# An antibody Fv against a bacterial carrier domain-containing protein

Target, a bacterial carrier domain-containing protein: MTTNDWTRAQLVECVLESVRQLLAVGADFNPQSDLVAAGLDSLAVTQLMLAIEERTGIWVDESRLTPDNLRSAETLAACVYEQLADG

Starting Fv, with heavy chain (HC) and light chain (LC) each numbered sequentially: VH: EVQLLESGGGLVQPGGSLRLSCAASGFSFRRFDMAWVRQAPGKGLEWVSRISSDGDSTHYADSVKGRFTISRDNSKNTLYLQMNSLRAEDTAVYYCAGGGLYFLSEDGLELLNVFLHWGQGTLVTVSS VL: DIQMTQSPSSLSASVGDRVTITCRASQSISDYLAWYQQKPGKAPKLLIYKASNLLTGVPSRFSGSGSGTEFSLTISGLQPDDFATYYCQQGYSSPWTFGQGTKVEIK

Backbone model:
Amino acid sequence: MTTNDWTRAQLVECVLESVRQLLAVGADFNPQSDLVAAGLDSLAVTQLMLAIEERTGIWVDESRLTPDNLRSAETLAACVYEQLADG
Amino acid sequence: EVQLLESGGGLVQPGGSLRLSCAASGFSFRRFDMAWVRQAPGKGLEWVSRISSDGDSTHYADSVKGRFTISRDNSKNTLYLQMNSLRAEDTAVYYCAGGGLYFLSEDGLELLNVFLHWGQGTLVTVSS
Amino acid sequence: DIQMTQSPSSLSASVGDRVTITCRASQSISDYLAWYQQKPGKAPKLLIYKASNLLTGVPSRFSGSGSGTEFSLTISGLQPDDFATYYCQQGYSSPWTFGQGTKVEIK
């Protein structure tokens, strides 16, 4: 799959899988689960941006990484999707 | 797994030259500023030089200006330090350091100027 | 260049002690201060960033405080693994200068 072919749903799954590996969260962690409450901190955000780039080829513009966009896998994936659409 | 691997150190006479290399892996090298930091035997850390992520901006400590040149090749994930006109006081372990840390706050993300990743260092000895 | 001055240059303490290392900047650096730990023969590692934020994986007995020109690193309940030299570093203005270091020796 190329970077131009990503759907929103595929990005949600990509981000969720990266979060599960990074934060060591369980199977009941879902796309709406709060990332900060699950342990997302400064190091984890830095590592998550790398993991997203490795899986998708997309480096998320840091200006798009607001607290609202970082709330859940779903909101982050939407942010990545919007970046692809603008680009 | 992030790795920074320095090479090119050794014994050299005063006035000589060496070229240090640092091979990077496990992070997006091209996205971050990189630096050389040195430590003379039994002494503290001294920042030597920094190069911007795109390679267009370089900065040097006064003690090395005009003698050292930092460069990078983003296609090879490699940082370099060309050291000319070496002096006894340049004797040190030279560390490759870099990669940034995004500070997550209620205001969003800010890239901090910290040294998150460090290599093992390579020893440069300047002696007759 | 912004000068960073650490004190003391060295200290000896017993396991379980509370120790505090200070770092003073020659001009305000806001809270753009980091602390590093370096063990003999090893590269430094980042402990604290933005004056008071612990990097993931760093033991909670470490803490940092301060802003402006005065900063401190505190180890509450010193452990044998904490034998090391500690450096502050300002990330406010290039060049990113370091303090001269504080060696912590366990009695």
């Amino acid at each position: 799959m190329t970077t131009n072919d990503w759907t929103r749903a595929q990005l949600v799954e990509c981000v969720l899988e990266s979060v599960r590996q990074l934060l060591a969260v369980g199977a009941d962690f879902n796309p709406q689960s709060d990332l900060v409450a699950a342990g997302l901190d400064s190091l984890a955000v830095t590592q998550l941006m790398l993991a997203i780039e490795e899986r998708t080829g997309i480096w998320v513009d840091e200006s798009r990484l607001t607290p609202d966009n970082l709330r859940s896998a779903e909101t982050l994936a939407a942010c990545v999707y919007e970046q692809l659409a603008d680009g | 797994e992030v790795q920074l691997l320095e090479s090119g150190g050794g014994l050299v006479q005063p006035g000589g030259s060496l070229r240090l290399s640092c091979a990077a892996s496990g992070f997006s090298f091209r996205r971050f500023d990189m630096a050389w930091v040195r430590q003379a035997p039994g002494k503290g850390l001294e920042w030597v030089s920094r190069i911007s992520s795109d390679g267009d901006s370089t900065h040097y400590a006064d003690s090395v200006k005009g003698r050292f040149t930092i460069s990078r090749d983003n296609s090879k994930n490699t940082l370099y330090l060309q050291m000319n006109s070496l002096r006894a006081e340049d004797t040190a372990v030279y560390y490759c350091a870099g990669g940034g840390l995004y500070f997550l706050s209620e205001d969003g993300l800010e890239l901090l100027n910290v040294f998150l990743h460090w290599g093992q260092g390579t020893l440069v000895t300047v002696s007759s | 260049d912004i000068q960073m001055t650490q004190s003391p240059s060295s200290l000896s303490a017993s396991v379980g002690d509370r120790v505090t290392i200070t770092c003073r900047a020659s001009q305000s650096i806001s809270d753009y201060l980091a602390w590093y730990q370096q063990k003999p023969g090893k590269a430094p590692k980042l402990l604290i960033y933005k004056a008071s934020n612990l990097l993931t994986g760093v033991p909670s007995r470490f803490s940092g405080s301060g802003s402006g020109t005065e900063f401190s690193l505190t180890i509450s309940g010193l452990q044998p693994d904490d034998f090391a030299t500690y450096y502050c570093q300002q990330g406010y203005s290039s060049p990113w200068t370091f303090g001269q270091g504080t060696k912590v020796e366990i009695k």

All structures and outcomes here were computed, so each verdict reflects a structure prediction and not a laboratory measurement.

## The light chain framework

The first mutant changed LC Tyr49 to Ser. This framework tyrosine had packed against target Ser42 and formed a hydrogen bond with it. Set against the template, meaning the best design so far, the mutant was predicted to be a much weaker binder and was discarded. No reliable binding mode emerged. Serine retains a hydroxyl, but it was probably too short to reach the same partner or replace the ring's packing.

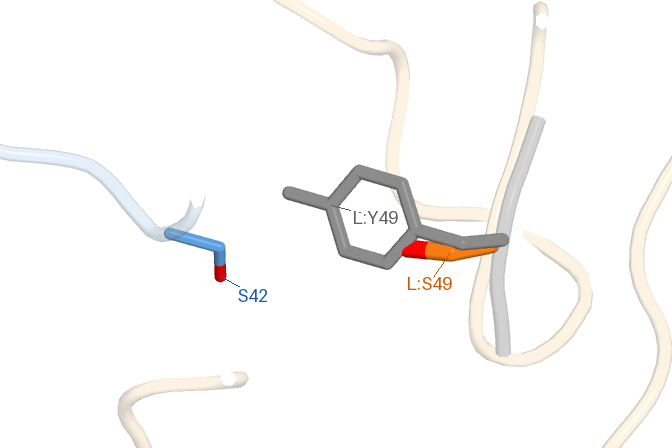
LC Tyr49 to Ser beside target Ser42, with the old side chain in gray, the new one in orange and the target in blue. These views use one predicted model apiece and draw its polar contacts as dashes; the text goes by what most predictions agree on, which may be fewer bonds.

## CDR-H1 and the start of CDR-H3

The next mutant combined HC Phe32 to Lys with HC Gly100 to Thr. Phe32, in CDR-H1, had rested against target Trp59, while Gly100, in CDR-H3, only grazed target Thr46. The computed verdict was far worse, and the complex could not be modelled with confidence. A charge in place of an aromatic contact, or a branched residue in place of a flexible glycine, could each have been responsible.

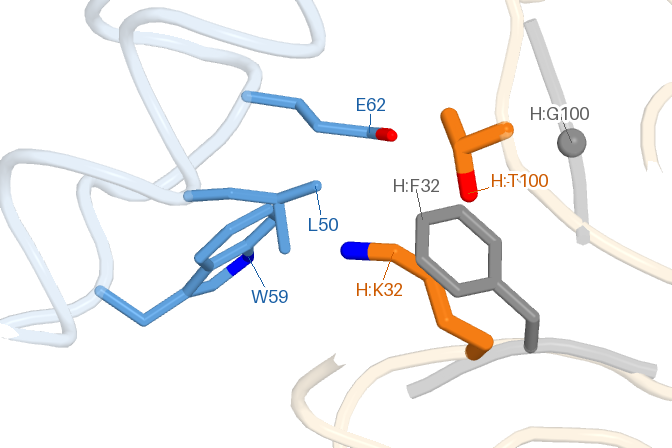
HC Phe32 to Lys and HC Gly100 to Thr, with target Leu50, Trp59 and Glu62.

Also in CDR-H1, HC Ser28, which hydrogen-bonded to target Glu53, was changed to Arg. Introducing arginine was predicted to lower binding, and the template was retained. The mutant's placement was uncertain. Although arginine might seem a natural partner for glutamate, HC Arg30 and Arg31 already formed salt bridges with Glu53, and another long cation may have crowded them.

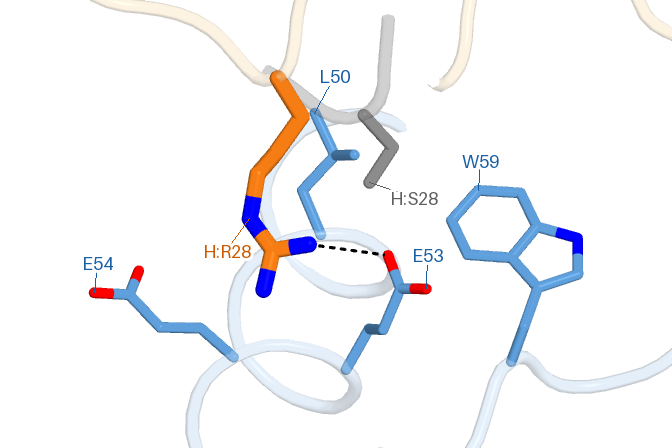
HC Ser28 to Arg, with target Leu50, Glu53, Glu54 and Trp59.

## The middle of CDR-H3

HC Glu106, which just brushed target Pro67, was changed to Thr. Carrying this mutation, the modelled complex appeared about as stable as the template, which stayed in place. Threonine made the same glancing contact, suggesting that neither the length nor the charge of the glutamate contributed much.

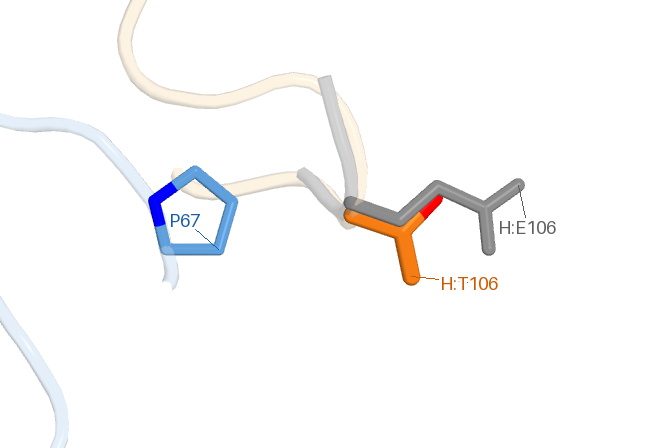
HC Glu106 to Thr near target Pro67.

HC Leu104 was then changed to Phe. The leucine had packed against target Leu40, Asp41 and Val45, with a backbone hydrogen bond to Ser42. As a result of the mutation, a large amount of predicted affinity was gained, and this mutant became the template. Phenylalanine preserved the backbone bond and the contacts with Leu40 and Val45. It gave up Asp41 but now also packed against target Val36, Ser42, Pro67 and Leu70. The larger ring apparently filled a mostly hydrophobic pocket that leucine had occupied only in part.

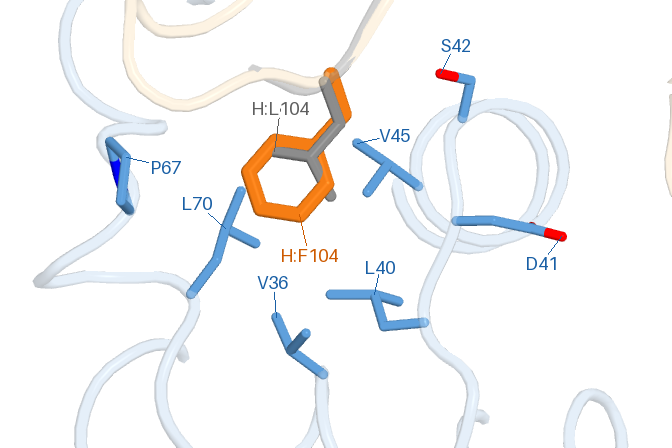
HC Leu104 to Phe, with target Val36, Leu40, Asp41, Ser42, Val45, Pro67 and Leu70.

On the new template, HC Phe104 to Met was paired with HC Leu109 to Arg. Phe104 sat in the pocket just described, and Leu109 lay against target Val45, Met49 and Leu65. Predicted affinity decreased sharply, so neither mutation was kept. The prediction gave no dependable arrangement of the partners. Methionine may have filled the pocket less well than a rigid ring, and arginine brought a charge to a nonpolar patch, but their effects could not be separated.

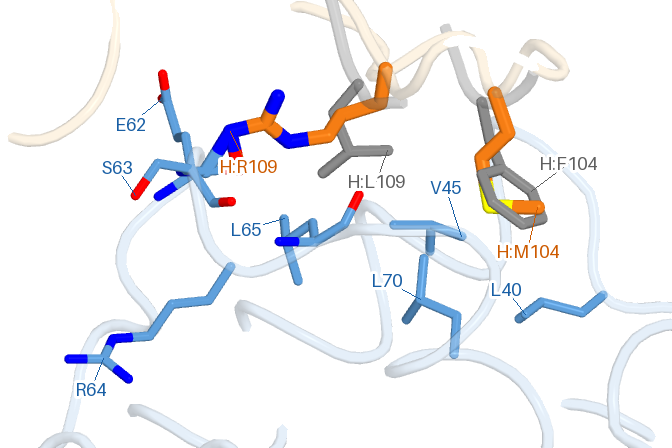
HC Phe104 to Met and HC Leu109 to Arg, with target Leu40, Val45, Glu62, Ser63, Arg64, Leu65 and Leu70.

Another mutant changed HC Tyr102 to Ser and returned HC Phe104, the pocket residue, to Leu. Tyr102 had packed against target Thr46, Met49, Trp59 and Glu62. Its side chain hydrogen-bonded to Glu62, and its backbone to Ser42 and Thr46. Compared with the template, this mutant was expected to be a much weaker binder and was set aside. It could not be placed reliably on the target. Leucine was already the less favored residue at 104, so the cost of serine alone remained unknown, although removing such a broadly engaged ring probably added to the loss.

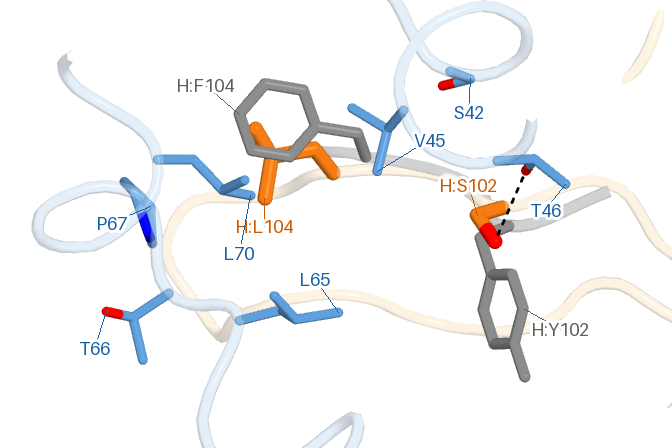
HC Phe104 to Leu and HC Tyr102 to Ser, with target Ser42, Val45, Thr46, Leu65, Thr66, Pro67 and Leu70.

## Position 109 and the surrounding loops

HC Leu109 to Glu was tested together with LC Leu55 to Val. Leu109 contacted target Val45, Met49 and Leu65, and Leu55, in CDR-L2, contacted target Leu43. The predicted outcome was far worse, leaving the template unchanged, and no trustworthy structure was obtained. Glutamate would have placed a negative charge on a hydrophobic surface near target Glu62, while the shorter valine may have pulled away from Leu43. Either could account for the result.

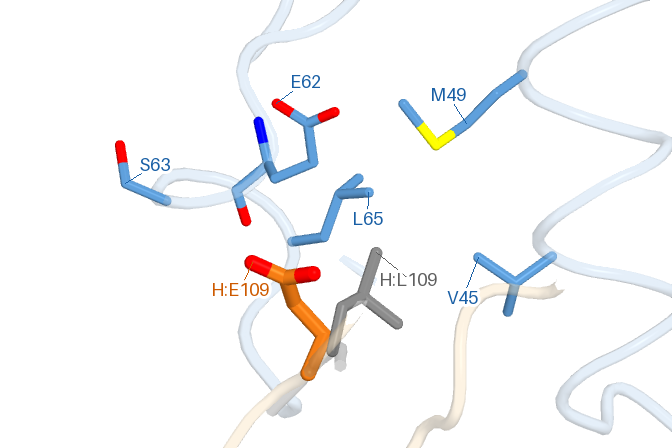
HC Leu109 to Glu, with target Val45, Met49, Glu62, Ser63 and Leu65.

The following mutant combined HC Phe27 to Tyr with HC Leu109 to Ile. Phe27, in CDR-H1, had packed against target Leu50, and Leu109 against the same nonpolar patch as before. Introducing the pair was predicted to raise binding, and both mutations entered the template. Tyr27 remained on Leu50. Ile109 kept Met49 and Leu65 but exchanged Val45 for Glu62, and HC Phe104 picked up a contact with target Asp41. A closer fit of CDR-H3 was one plausible explanation, though neither mutation could be credited alone.

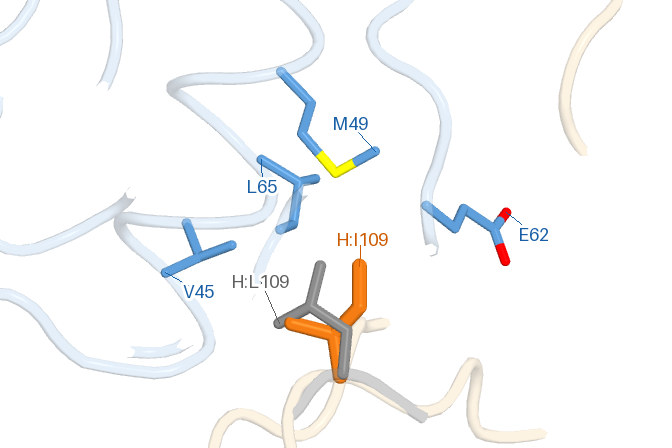
HC Leu109 to Ile, with target Val45, Met49, Glu62 and Leu65.

## The CDR-H3 tyrosine and CDR-H2

HC Tyr102 was next changed to Phe, removing the hydroxyl that bonded to target Glu62 from a ring that lay against Thr46, Met49, Trp59 and Glu62. With this mutation the predicted complex appeared about as stable as the template, and tyrosine was retained. Phenylalanine lost the side-chain hydrogen bond but kept all the packing and the backbone bond to Thr46. The ring therefore seemed to matter more than the hydroxyl, perhaps because water can satisfy a glutamate about equally well.

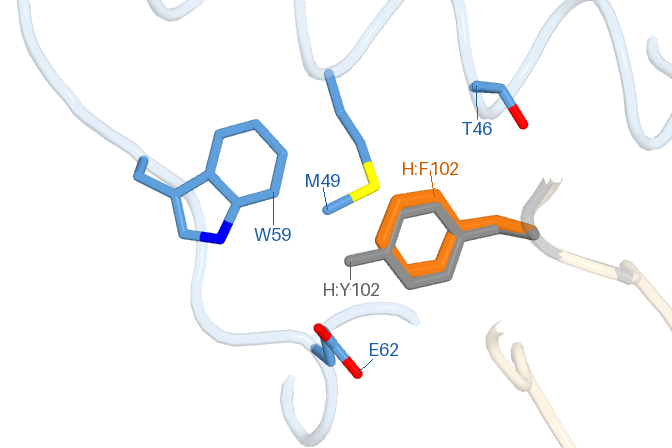
HC Tyr102 to Phe, with target Thr46, Met49, Trp59 and Glu62.

In CDR-H2, HC Ser53, which had no persistent contact with the target, was changed to Glu. Predicted affinity was essentially neither gained nor lost, and the mutation was not carried forward. Glutamate also stayed clear of the target, which probably explained why the added charge was tolerated.

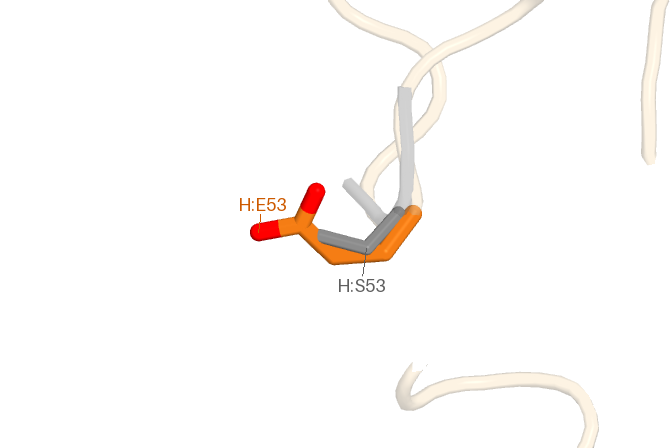
HC Ser53 to Glu, with no target residue near enough to be drawn.

## CDR-H1 and CDR-H3 around target Trp59

HC Ser28, still hydrogen-bonded to target Glu53, was now changed to Phe. As a result, predicted affinity increased, and the mutant became the template. The hydrogen bond disappeared, but Phe28 packed against target Leu50, and neighboring HC Tyr27 gained a contact with target Glu54. Covering the leucine was apparently worth more than the serine's bond. This also suggested that the earlier arginine had suffered from its charge or shape, since bulk as such was accepted here.

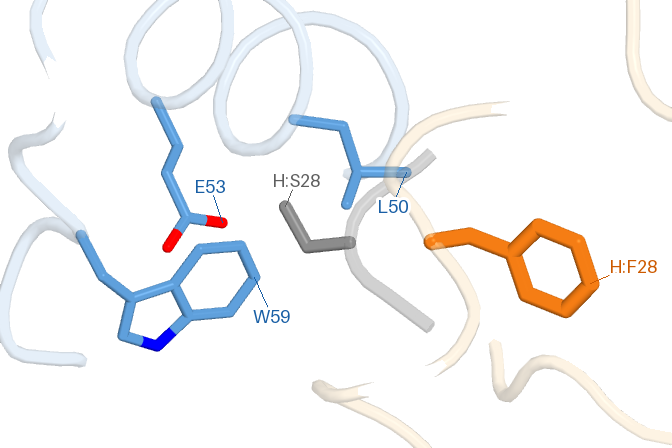
HC Ser28 to Phe, with target Leu50, Glu53 and Trp59.

HC Tyr102, with its ring against target Thr46, Met49, Trp59 and Glu62 and its hydroxyl bonded to Glu62, was then changed to Glu. Against the template, the mutant was predicted to be a far weaker binder and was dropped. No convincing bound structure was found. Glutamate removed the aromatic surface that phenylalanine had preserved, and it would probably have been repelled by Glu62 as well.

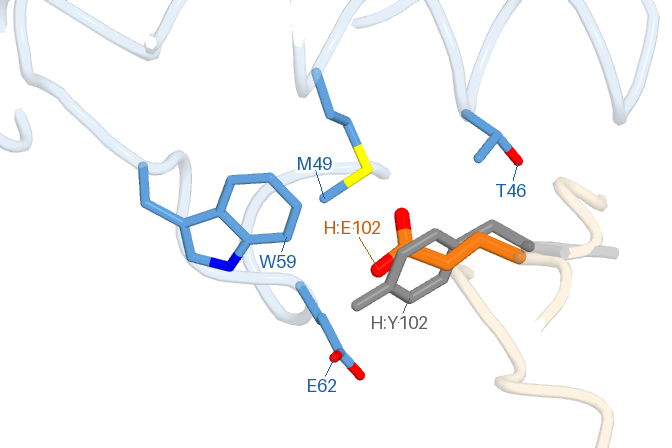
HC Tyr102 to Glu, laid onto the earlier design's pose, with target Thr46, Met49, Trp59 and Glu62.

HC Arg31, which formed a salt bridge with target Glu53 and packed against Trp59, was changed to Met. The computed result was far worse, and arginine stayed. Methionine still lay against Trp59 but could not make the salt bridge. Other contacts shifted too: HC Tyr27 left target Glu54, and HC Ile109 left Met49 and Glu62. New packing of HC Phe28 on Glu53, Phe32 on Trp59 and Ile109 on Leu70 did not compensate. The charge pair probably helped to set the position of the whole interface.

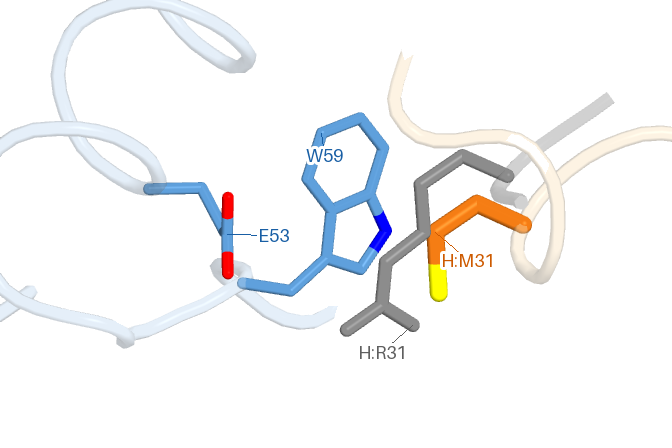
HC Arg31 to Met, with target Glu53 and Trp59.

## CDR-H3 against a target loop

HC Gly108, which lightly touched target Leu65, Thr66 and Pro67, was changed to Val. Introducing valine was predicted to lower binding greatly, and the template was kept. Val108 grazed only Pro67. HC Ile109 moved from target Met49 and Glu62 to Thr66 and Pro67, while HC Tyr102 traded Met49 for Leu65. Glycine had probably allowed a close approach or a backbone conformation that a branched residue could not, so the mutation disturbed its better-anchored neighbors.

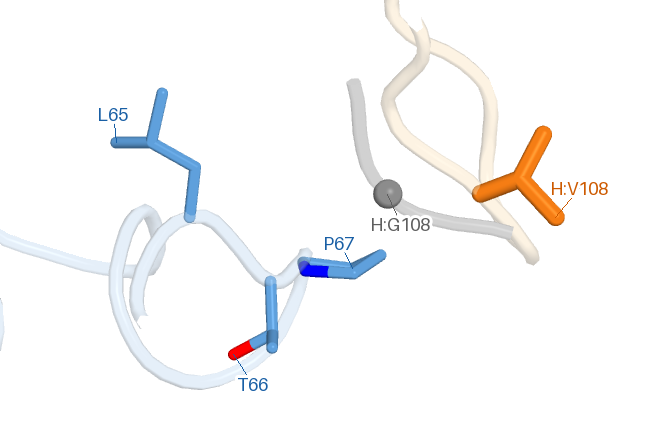
HC Gly108 to Val, with target Leu65, Thr66 and Pro67.

## The resulting Fv

The best design carried HC Phe27 to Tyr, Ser28 to Phe, Leu104 to Phe and Leu109 to Ile, with the LC unchanged. It was predicted to bind far better than the starting Fv, and its interface was modelled with confidence.

Final sequence: VH: EVQLLESGGGLVQPGGSLRLSCAASGYFFRRFDMAWVRQAPGKGLEWVSRISSDGDSTHYADSVKGRFTISRDNSKNTLYLQMNSLRAEDTAVYYCAGGGLYFFSEDGIELLNVFLHWGQGTLVTVSS VL: DIQMTQSPSSLSASVGDRVTITCRASQSISDYLAWYQQKPGKAPKLLIYKASNLLTGVPSRFSGSGSGTEFSLTISGLQPDDFATYYCQQGYSSPWTFGQGTKVEIK

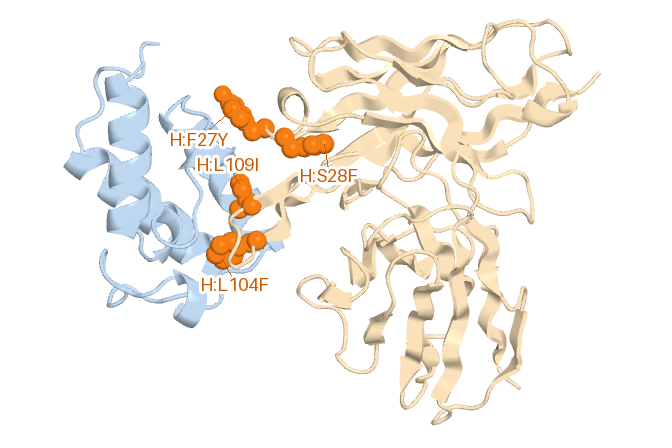
The whole final complex, with the target in pale blue, the binder in pale orange and the side chains that differ from the start as orange spheres.

## What the target wants from a binder

The predictions favored hydrophobic packing by CDR-H3. HC 104 did best with phenylalanine in the pocket formed by target Val36, Leu40, Val45 and Leu70. HC 102 called for an aromatic ring against target Thr46, Met49 and Trp59, with the hydroxyl optional. HC 109 suited an aliphatic residue against target Met49 and Leu65, and charged replacements there, tested only in pairs, fared poorly.

In CDR-H1, the models favored phenylalanine at HC 28 against target Leu50, and arginine at HC 31, which shared target Glu53 with HC Arg30. Aromatic residues remained at HC 27 and 32, finally contacting target Glu54 and Leu50, respectively. On the other side, tyrosine was preferred at LC 49 against target Ser42, while HC Leu101 and Leu116 and LC Leu55 and Thr56 covered target Leu43.

HC 53 and 106 tolerated the changes tried but offered no predicted gain. The predictions argued against arginine at HC 28, an acid at HC 102, shrinking LC Tyr49, removing the charge of HC Arg31, and putting a branched side chain in place of HC Gly108.